The target is an RNase H type-1 domain-containing protein from Lactobacillales. Its site is a stretch of strands, bordered by helices and loops, where hydrophobic and charged side chains lie close together.

Target sequence: MIRVRTDAAVNGNPGKVGIGIEILYEKQQFLFKENSEQLMDNHQAELWAIYRALIILQEKEWHHDMIFLNSDSKFAMMAIEKNYTKQVAYQEILKKVQGELQFFPQLFLEWIPEKENRGADQLARQALQQILGK

The binder is a nanobody, starting from this sequence: DVQLVESGGGLVQAGGSLRLSCAASGFTLGDYPMYWGRQAPGKGREWVSGISAYGGIKYYADSVKGRFTISRDNAKNTLYLQMNNLKPEDTALYYCARRKSTDTFEFYWGQGTQVTVSS

Computed backbone of the complex, before any changes:
Amino acid sequence: MIRVRTDAAVNGNPGKVGIGIEILYEKQQFLFKENSEQLMDNHQAELWAIYRALIILQEKEWHHDMIFLNSDSKFAMMAIEKNYTKQVAYQEILKKVQGELQFFPQLFLEWIPEKENRGADQLARQALQQILGK
Amino acid sequence: DVQLVESGGGLVQAGGSLRLSCAASGFTLGDYPMYWGRQAPGKGREWVSGISAYGGIKYYADSVKGRFTISRDNAKNTLYLQMNNLKPEDTALYYCARRKSTDTFEFYWGQGTQVTVSS
């Protein structure tokens, strides 16, 4: 069983982006952080963090395992669950997320409060700081 | 106290149908993702199906897709598994489950309900 926690940090609205990804594989923890010069708002960035987590899980060949994907973004959780968002700005990244979810036979979405996502948040902020100092 | 009580199991001939129920108490079922698992004799427990808290996302093991349907009735605080076109391979003890927390891989499990499919 795998627990995945994602978070995003954005400098502005829209702004430059850092994302953090924590993967707990049984008792082992794996940490990832990435950044982007592409400007995003908070909702785009949260969906992007989830998209990147799905890609990483597939690259590790862990996508056939039972996965609990946690996010503190109610928007992202609802958009993915409904496969719908009315704002055009989010439709493209939502399609990317949905396209990758097809390869995950046992992935379950779980909303968590921000206070339970501090590890992923810290990774996201570290990734963002790396491109802000440029 | 969190309690999960399964019912609706029994002996059925291949090709038959059963509907399992899971009565939940001690929590509001609609606030949590819920799961069905099963354990065949001499095998480990396997996941069969899951349903998101809002019910918009449903998961099925490949071996049961197209035959089983998960649903919930939040007014009755009850989870369901409709099982159609049953096969001898579906013979197992069936459990409903809820995660204890998002921090661990621990679950609340029911006692299970036996499903036996004869040839």

Numbering is sequential along each chain, and residues belong to the binder unless assigned to the target. All structures and binding effects here are computed rather than measured, so they may be mistaken.

## Trial 1

What happens with P33→N + Y54→L, in CDR1 and CDR2?

Result: The modelled interface improves, and both edits are kept. P33 only grazes the target, whereas N33 hydrogen-bonds to the backbone of target L109, which a proline side chain cannot do. L54 lies against target M78 and E81, as tyrosine does. Elsewhere, Y59 gains packing and T102 loses its hydrogen bond to target E116. The new backbone bond is a plausible cause, though neither edit is tested alone.

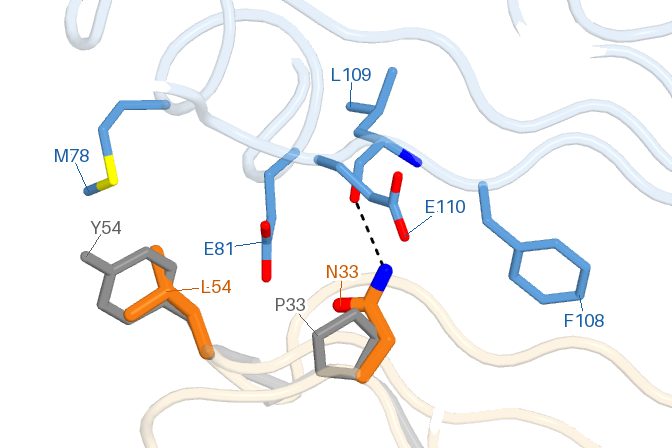
Y54→L + P33→N near target M78, E81 and L109, with old side chains gray, new ones orange and target residues blue. These views use one predicted model apiece and draw its polar contacts as dashes; a bond that most other predictions lack is treated as absent in the text.

## Trial 2

How does L54→I + D103→P fare?

Result: The pair is computed to be strongly unfavorable and is dropped. In the best design so far, D103 in CDR3 forms a salt bridge with target R5 and a backbone hydrogen bond to target R3. Proline lacks both the charge and a backbone NH. That may explain the loss, but the variant cannot be placed reliably on the target.

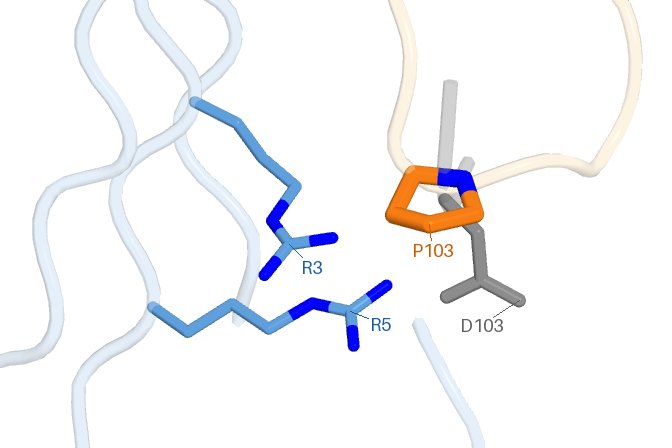
D103→P laid onto the earlier pose, beside target R3 and R5.

## Trial 3

What follows from Y35→R + G56→E + Y59→V + T102→R?

Result: The modelled interface deteriorates sharply, leaving no dependable pose, and the edits are discarded. Both tyrosines normally rest on target F108. G56 bonds to target E81 and T102 to target R5, so their replacements would each meet a like charge. Lost packing and repulsion could both contribute.

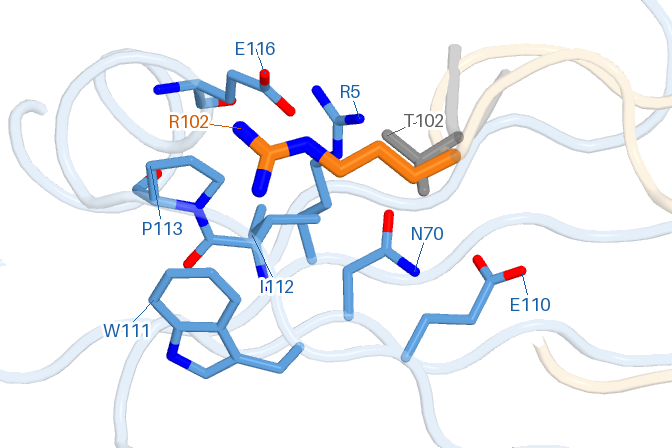
T102→R superimposed on the earlier pose, near target R5, E110 and I112.

## Trial 4

What do you expect from A53→Q + L54→F + S101→D + D103→E?

Result: The set is computed to be favorable and is carried forward. D103 pairs only with target R5, while the longer E103 forms salt bridges with target R3 and R5, perhaps outweighing its closeness to the acidic target E116. T102 regains its bond to that glutamate. F54 keeps leucine's partners, and positions 53 and 101 make no lasting contact before or after.

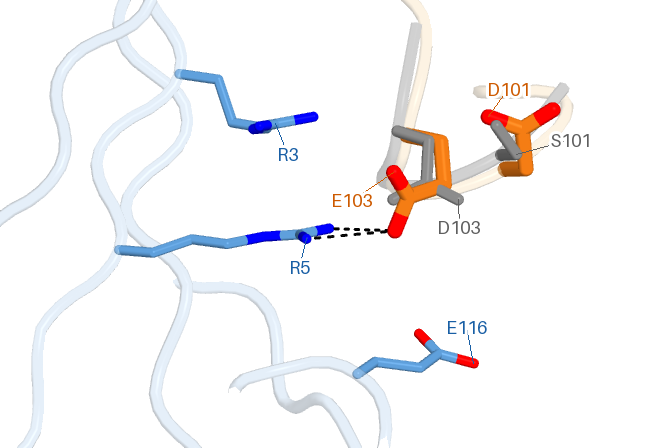
D103→E + S101→D with target R3, R5 and E116.

## Trial 5

Where does Y35→S + F54→D + E103→R lead?

Result: The modelled interface deteriorates severely, and nothing is kept. No reliable pose emerges, so only the old contacts offer clues. Serine removes the ring that covers target M66, F68 and F108. Aspartate would face the acidic target E81, and arginine the basic target R3 and R5.

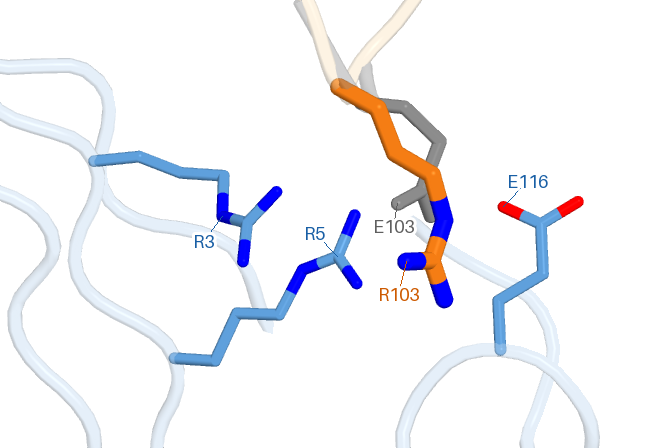
E103→R placed on the earlier pose, with target R3, R5 and E116.

## Trial 6

How about N33→L + G50→I + F107→I, one edit in each CDR?

Result: These edits are computed to be highly unfavorable and are set aside. L33 and I50 both pack against target F108, but the bond from position 33 to target L109 disappears. I107 loses phenylalanine's contacts with target M1 and F68, and Y35 leaves target M66 and F108. The added bulk may displace existing packing.

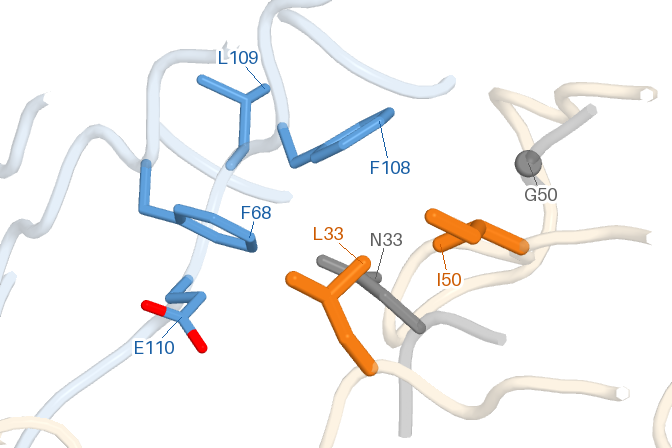
N33→L + G50→I near target F68, F108 and L109.

## Trial 7

What does I57→L + K58→T + E106→D do?

Result: The modelled interface improves, making this the best design so far. In CDR2, I57 contacts target E81 and L109, whereas L57 contacts target L107 and L109, arguably a better match for a hydrophobic side chain. T58 only brushes target P105, and position 106 has no steady contact, though neither can be ruled out.

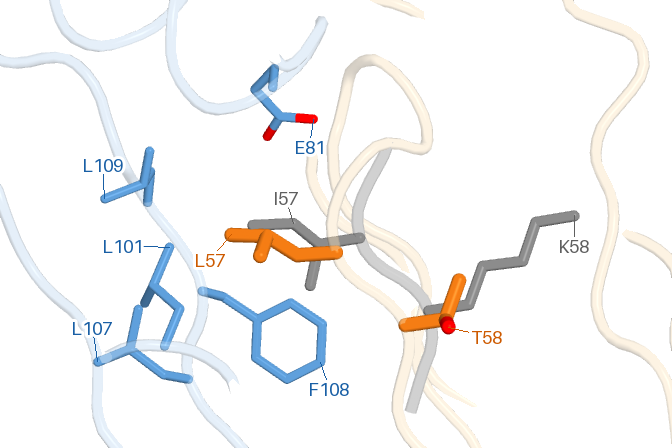
I57→L + K58→T near target E81, L107 and L109.

## Trial 8

Which way does N33→S + F54→L + G56→A + Y59→F go?

Result: The combination is computed to be unfavorable and is not adopted. The shorter S33 loses both the packing against target F108 and the bond to target L109. L54 and A56 still engage target E81, and F59 still meets target F108, so position 33 is the likeliest cause. T102 also slips off target E110.

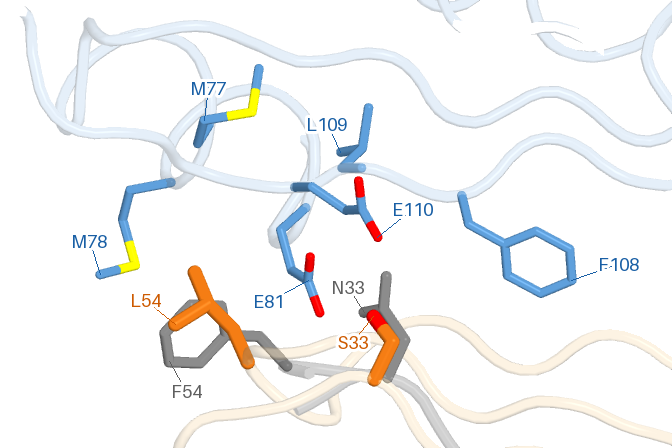
F54→L + N33→S with target M78, E81, F108 and L109.

## Trial 9

What comes of G30→S + L57→I + K100→E + D101→S?

Result: The modelled interface deteriorates, so the trial 7 design stays. I57 trades target L107 for target E81 again, while the other edited positions have no steady contacts. This supports a preference for leucine at 57 without isolating it.

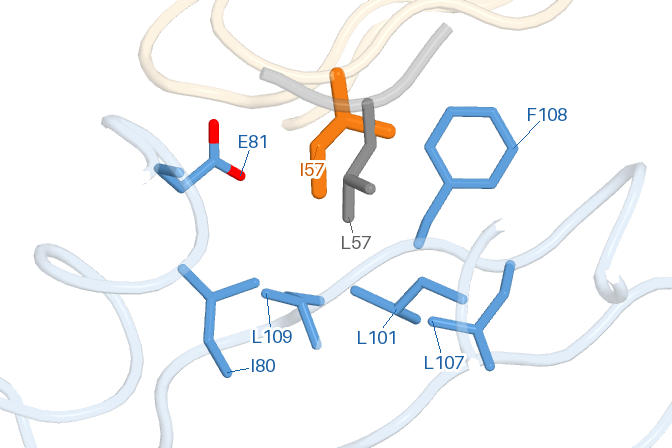
L57→I among target E81, L107 and L109.

## Trial 10

How would you judge N33→V + G50→A + L57→Y + T102→N?

Result: The set is computed to be very unfavorable and is dropped. V33 loses the bond to target L109, and Y57 gives up leucine's packing against target L107 and L109. N102 bonds to target E116 but no longer packs against target E110. New contacts, including A50 against target F108, apparently fail to compensate.

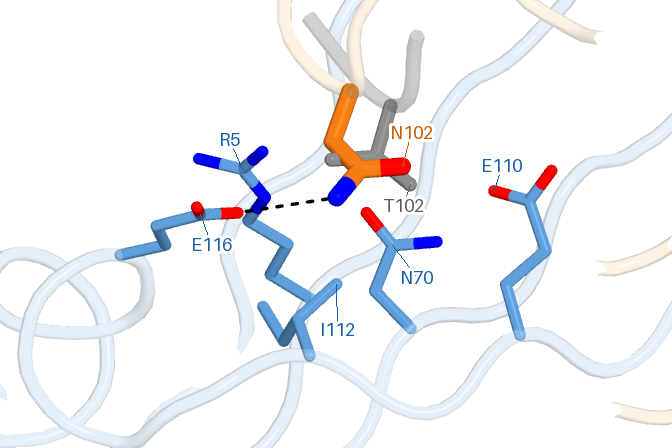
T102→N near target R5, E110, I112 and E116.

## Trial 11

What is the effect of Y35→N + T58→N + Y59→L?

Result: The modelled interface deteriorates, and the edits are left behind. Y35 spans target M66, F68 and F108, whereas N35 hardly reaches the last of these. L59 retains target F108 but loses target Q106, and position 58 loses only a marginal contact. Broad rings seem to cover this surface better.

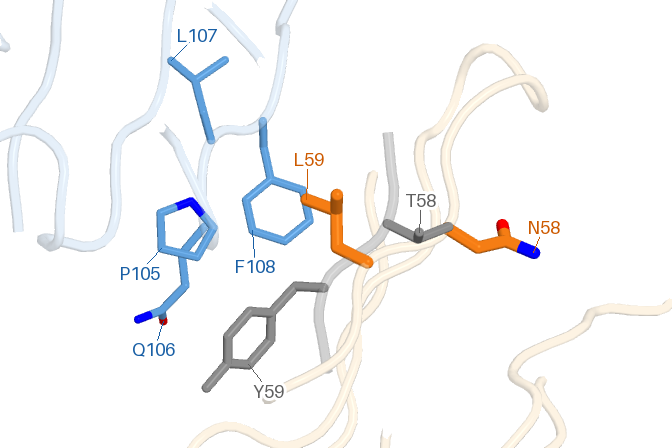
Y59→L + T58→N beside target P105, Q106 and F108.

## Trial 12

What about I51→P + E103→F?

Result: Computed to be strongly unfavorable, the pair is discarded. F103 loses the salt bridges to target R3 and R5, which probably matters. P51 gains packing along target F108 to E110, but N33 changes partners and Y35 leaves target M66, suggesting a wider shift.

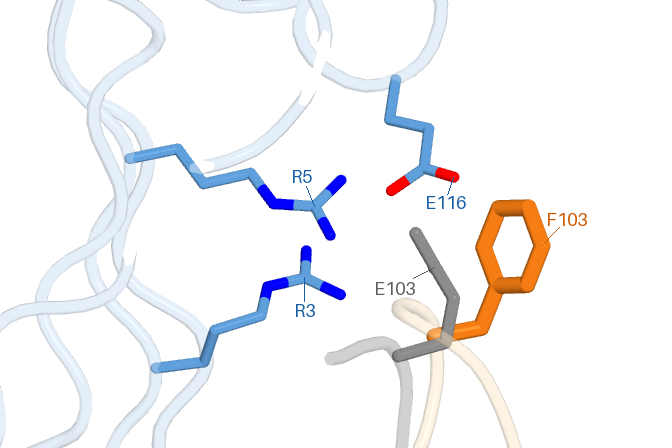
E103→F with target R3, R5 and E116.

## Trial 13

How does the design respond to I51→L + G56→P + Y59→F + R99→E?

Result: The modelled interface deteriorates greatly, and no edit is retained. In CDR3, R99 forms a salt bridge with target E110; E99 puts a like charge there, although it pairs with target R3. P56 loses the backbone bond to target E81. F59 keeps its partners and position 51 has little contact to lose, so suspicion falls mainly on 99 and 56.

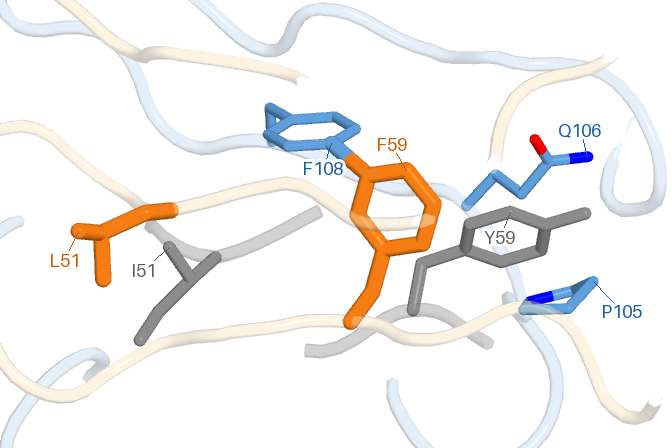
Y59→F + I51→L near target P105, Q106 and F108.

## Trial 14

What changes with S52→G + F54→Y, both in CDR2?

Result: The modelled interface is essentially unchanged, and the best design so far stands. Glycine loses serine's hydrogen bond to target E81. Y54 adds a backbone bond to that residue and extends its packing to target M77 and K82. Loss and gain may cancel.

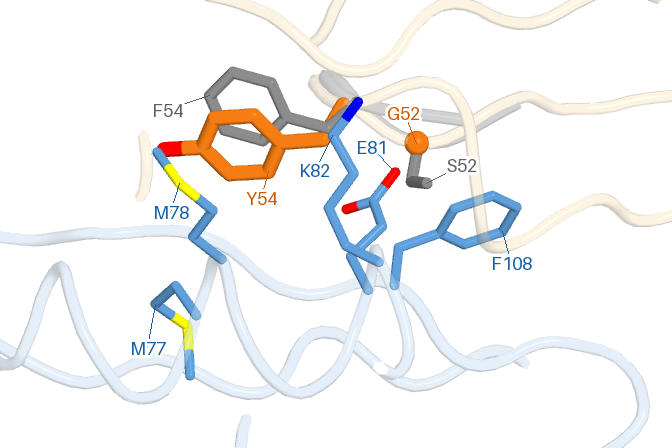
F54→Y + S52→G with target M77, M78, E81 and K82.

## Trial 15

What would you predict for G50→Y + F107→Y?

Result: The pair is computed to be highly unfavorable and is rejected. Y50 packs against target F108, but N33 loses that contact, Y35 leaves target M66, and G56 releases target E81, which suggests crowding. Y107 loses target M1 and only skims target F68; its hydroxyl may suit this hydrophobic patch poorly.

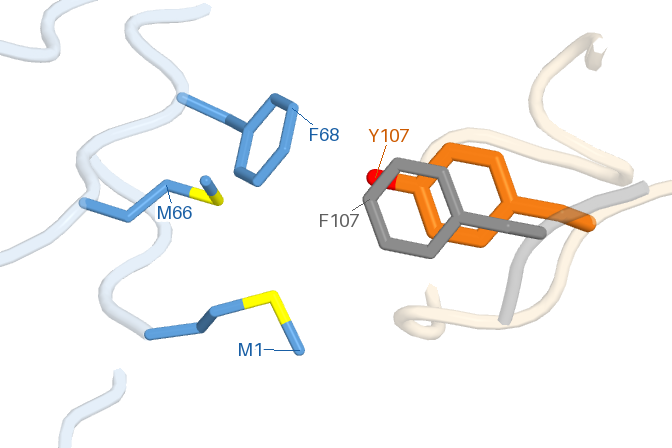
F107→Y near target M1, M66 and F68.

## Trial 16

How does Q53→E + F54→Y turn out?

Result: The modelled interface deteriorates, and neither edit is kept. Q53 lightly touches target M77 and E81, whereas E53 makes no steady contact, and G56 loses its bond to target E81. Y54 keeps phenylalanine's partners and is tolerated in trial 14, so repulsion between E53 and target E81 is a reasonable guess.

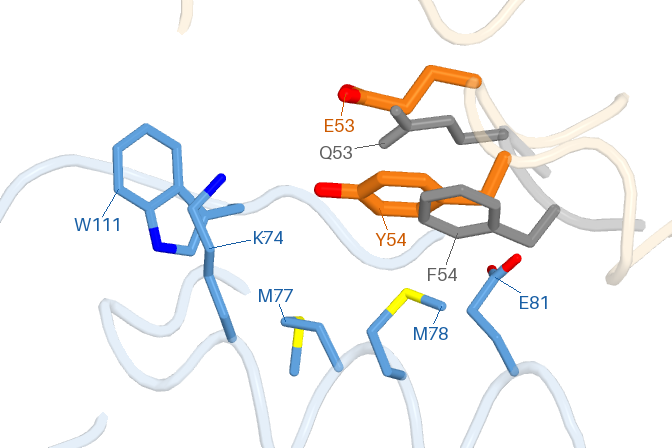
F54→Y + Q53→E with target M77, M78 and E81.

## What the target wants

The overall best is the trial 7 design, whose modelled interface is confidently placed and greatly improved over the start. It carries P33→N + A53→Q + Y54→F + I57→L + K58→T + S101→D + D103→E + E106→D.

Final sequence: DVQLVESGGGLVQAGGSLRLSCAASGFTLGDYNMYWGRQAPGKGREWVSGISQFGGLTYYADSVKGRFTISRDNAKNTLYLQMNNLKPEDTALYYCARRKDTETFDFYWGQGTQVTVSS

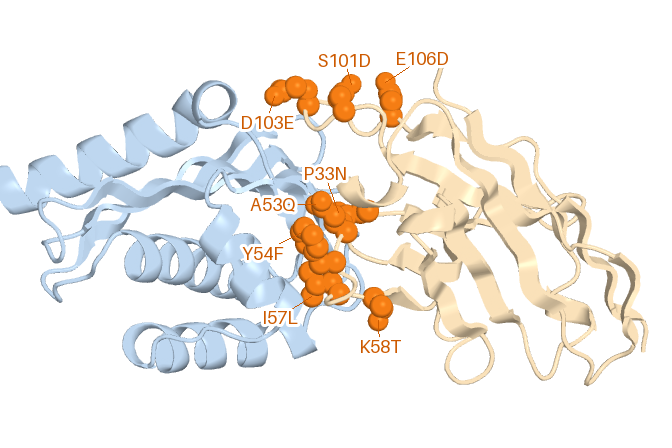
The final complex, with the target pale blue, the binder pale orange and side chains that differ from the start as orange spheres.

Because every trial combines edits, preferences at single positions are inferences. The predictions favor aromatic cover for the hydrophobic surface: Y35 and Y59 around target F108, and F105 and F107 around target M1 and F68. They also favor leucine at 57 against target L107 and L109, and asparagine at 33 to bond with the target backbone. Position 54 accepts several bulky, uncharged side chains against target M78 and E81.

The predictions also favor matched charges, with R99 facing target E110 and a glutamate at 103 reaching target R3 and R5, while the compact T102 lies against target E110 and I112. They disfavor reversing those charges, adding acids near target E81, enlarging G50, and placing proline at 51, 56 or 103.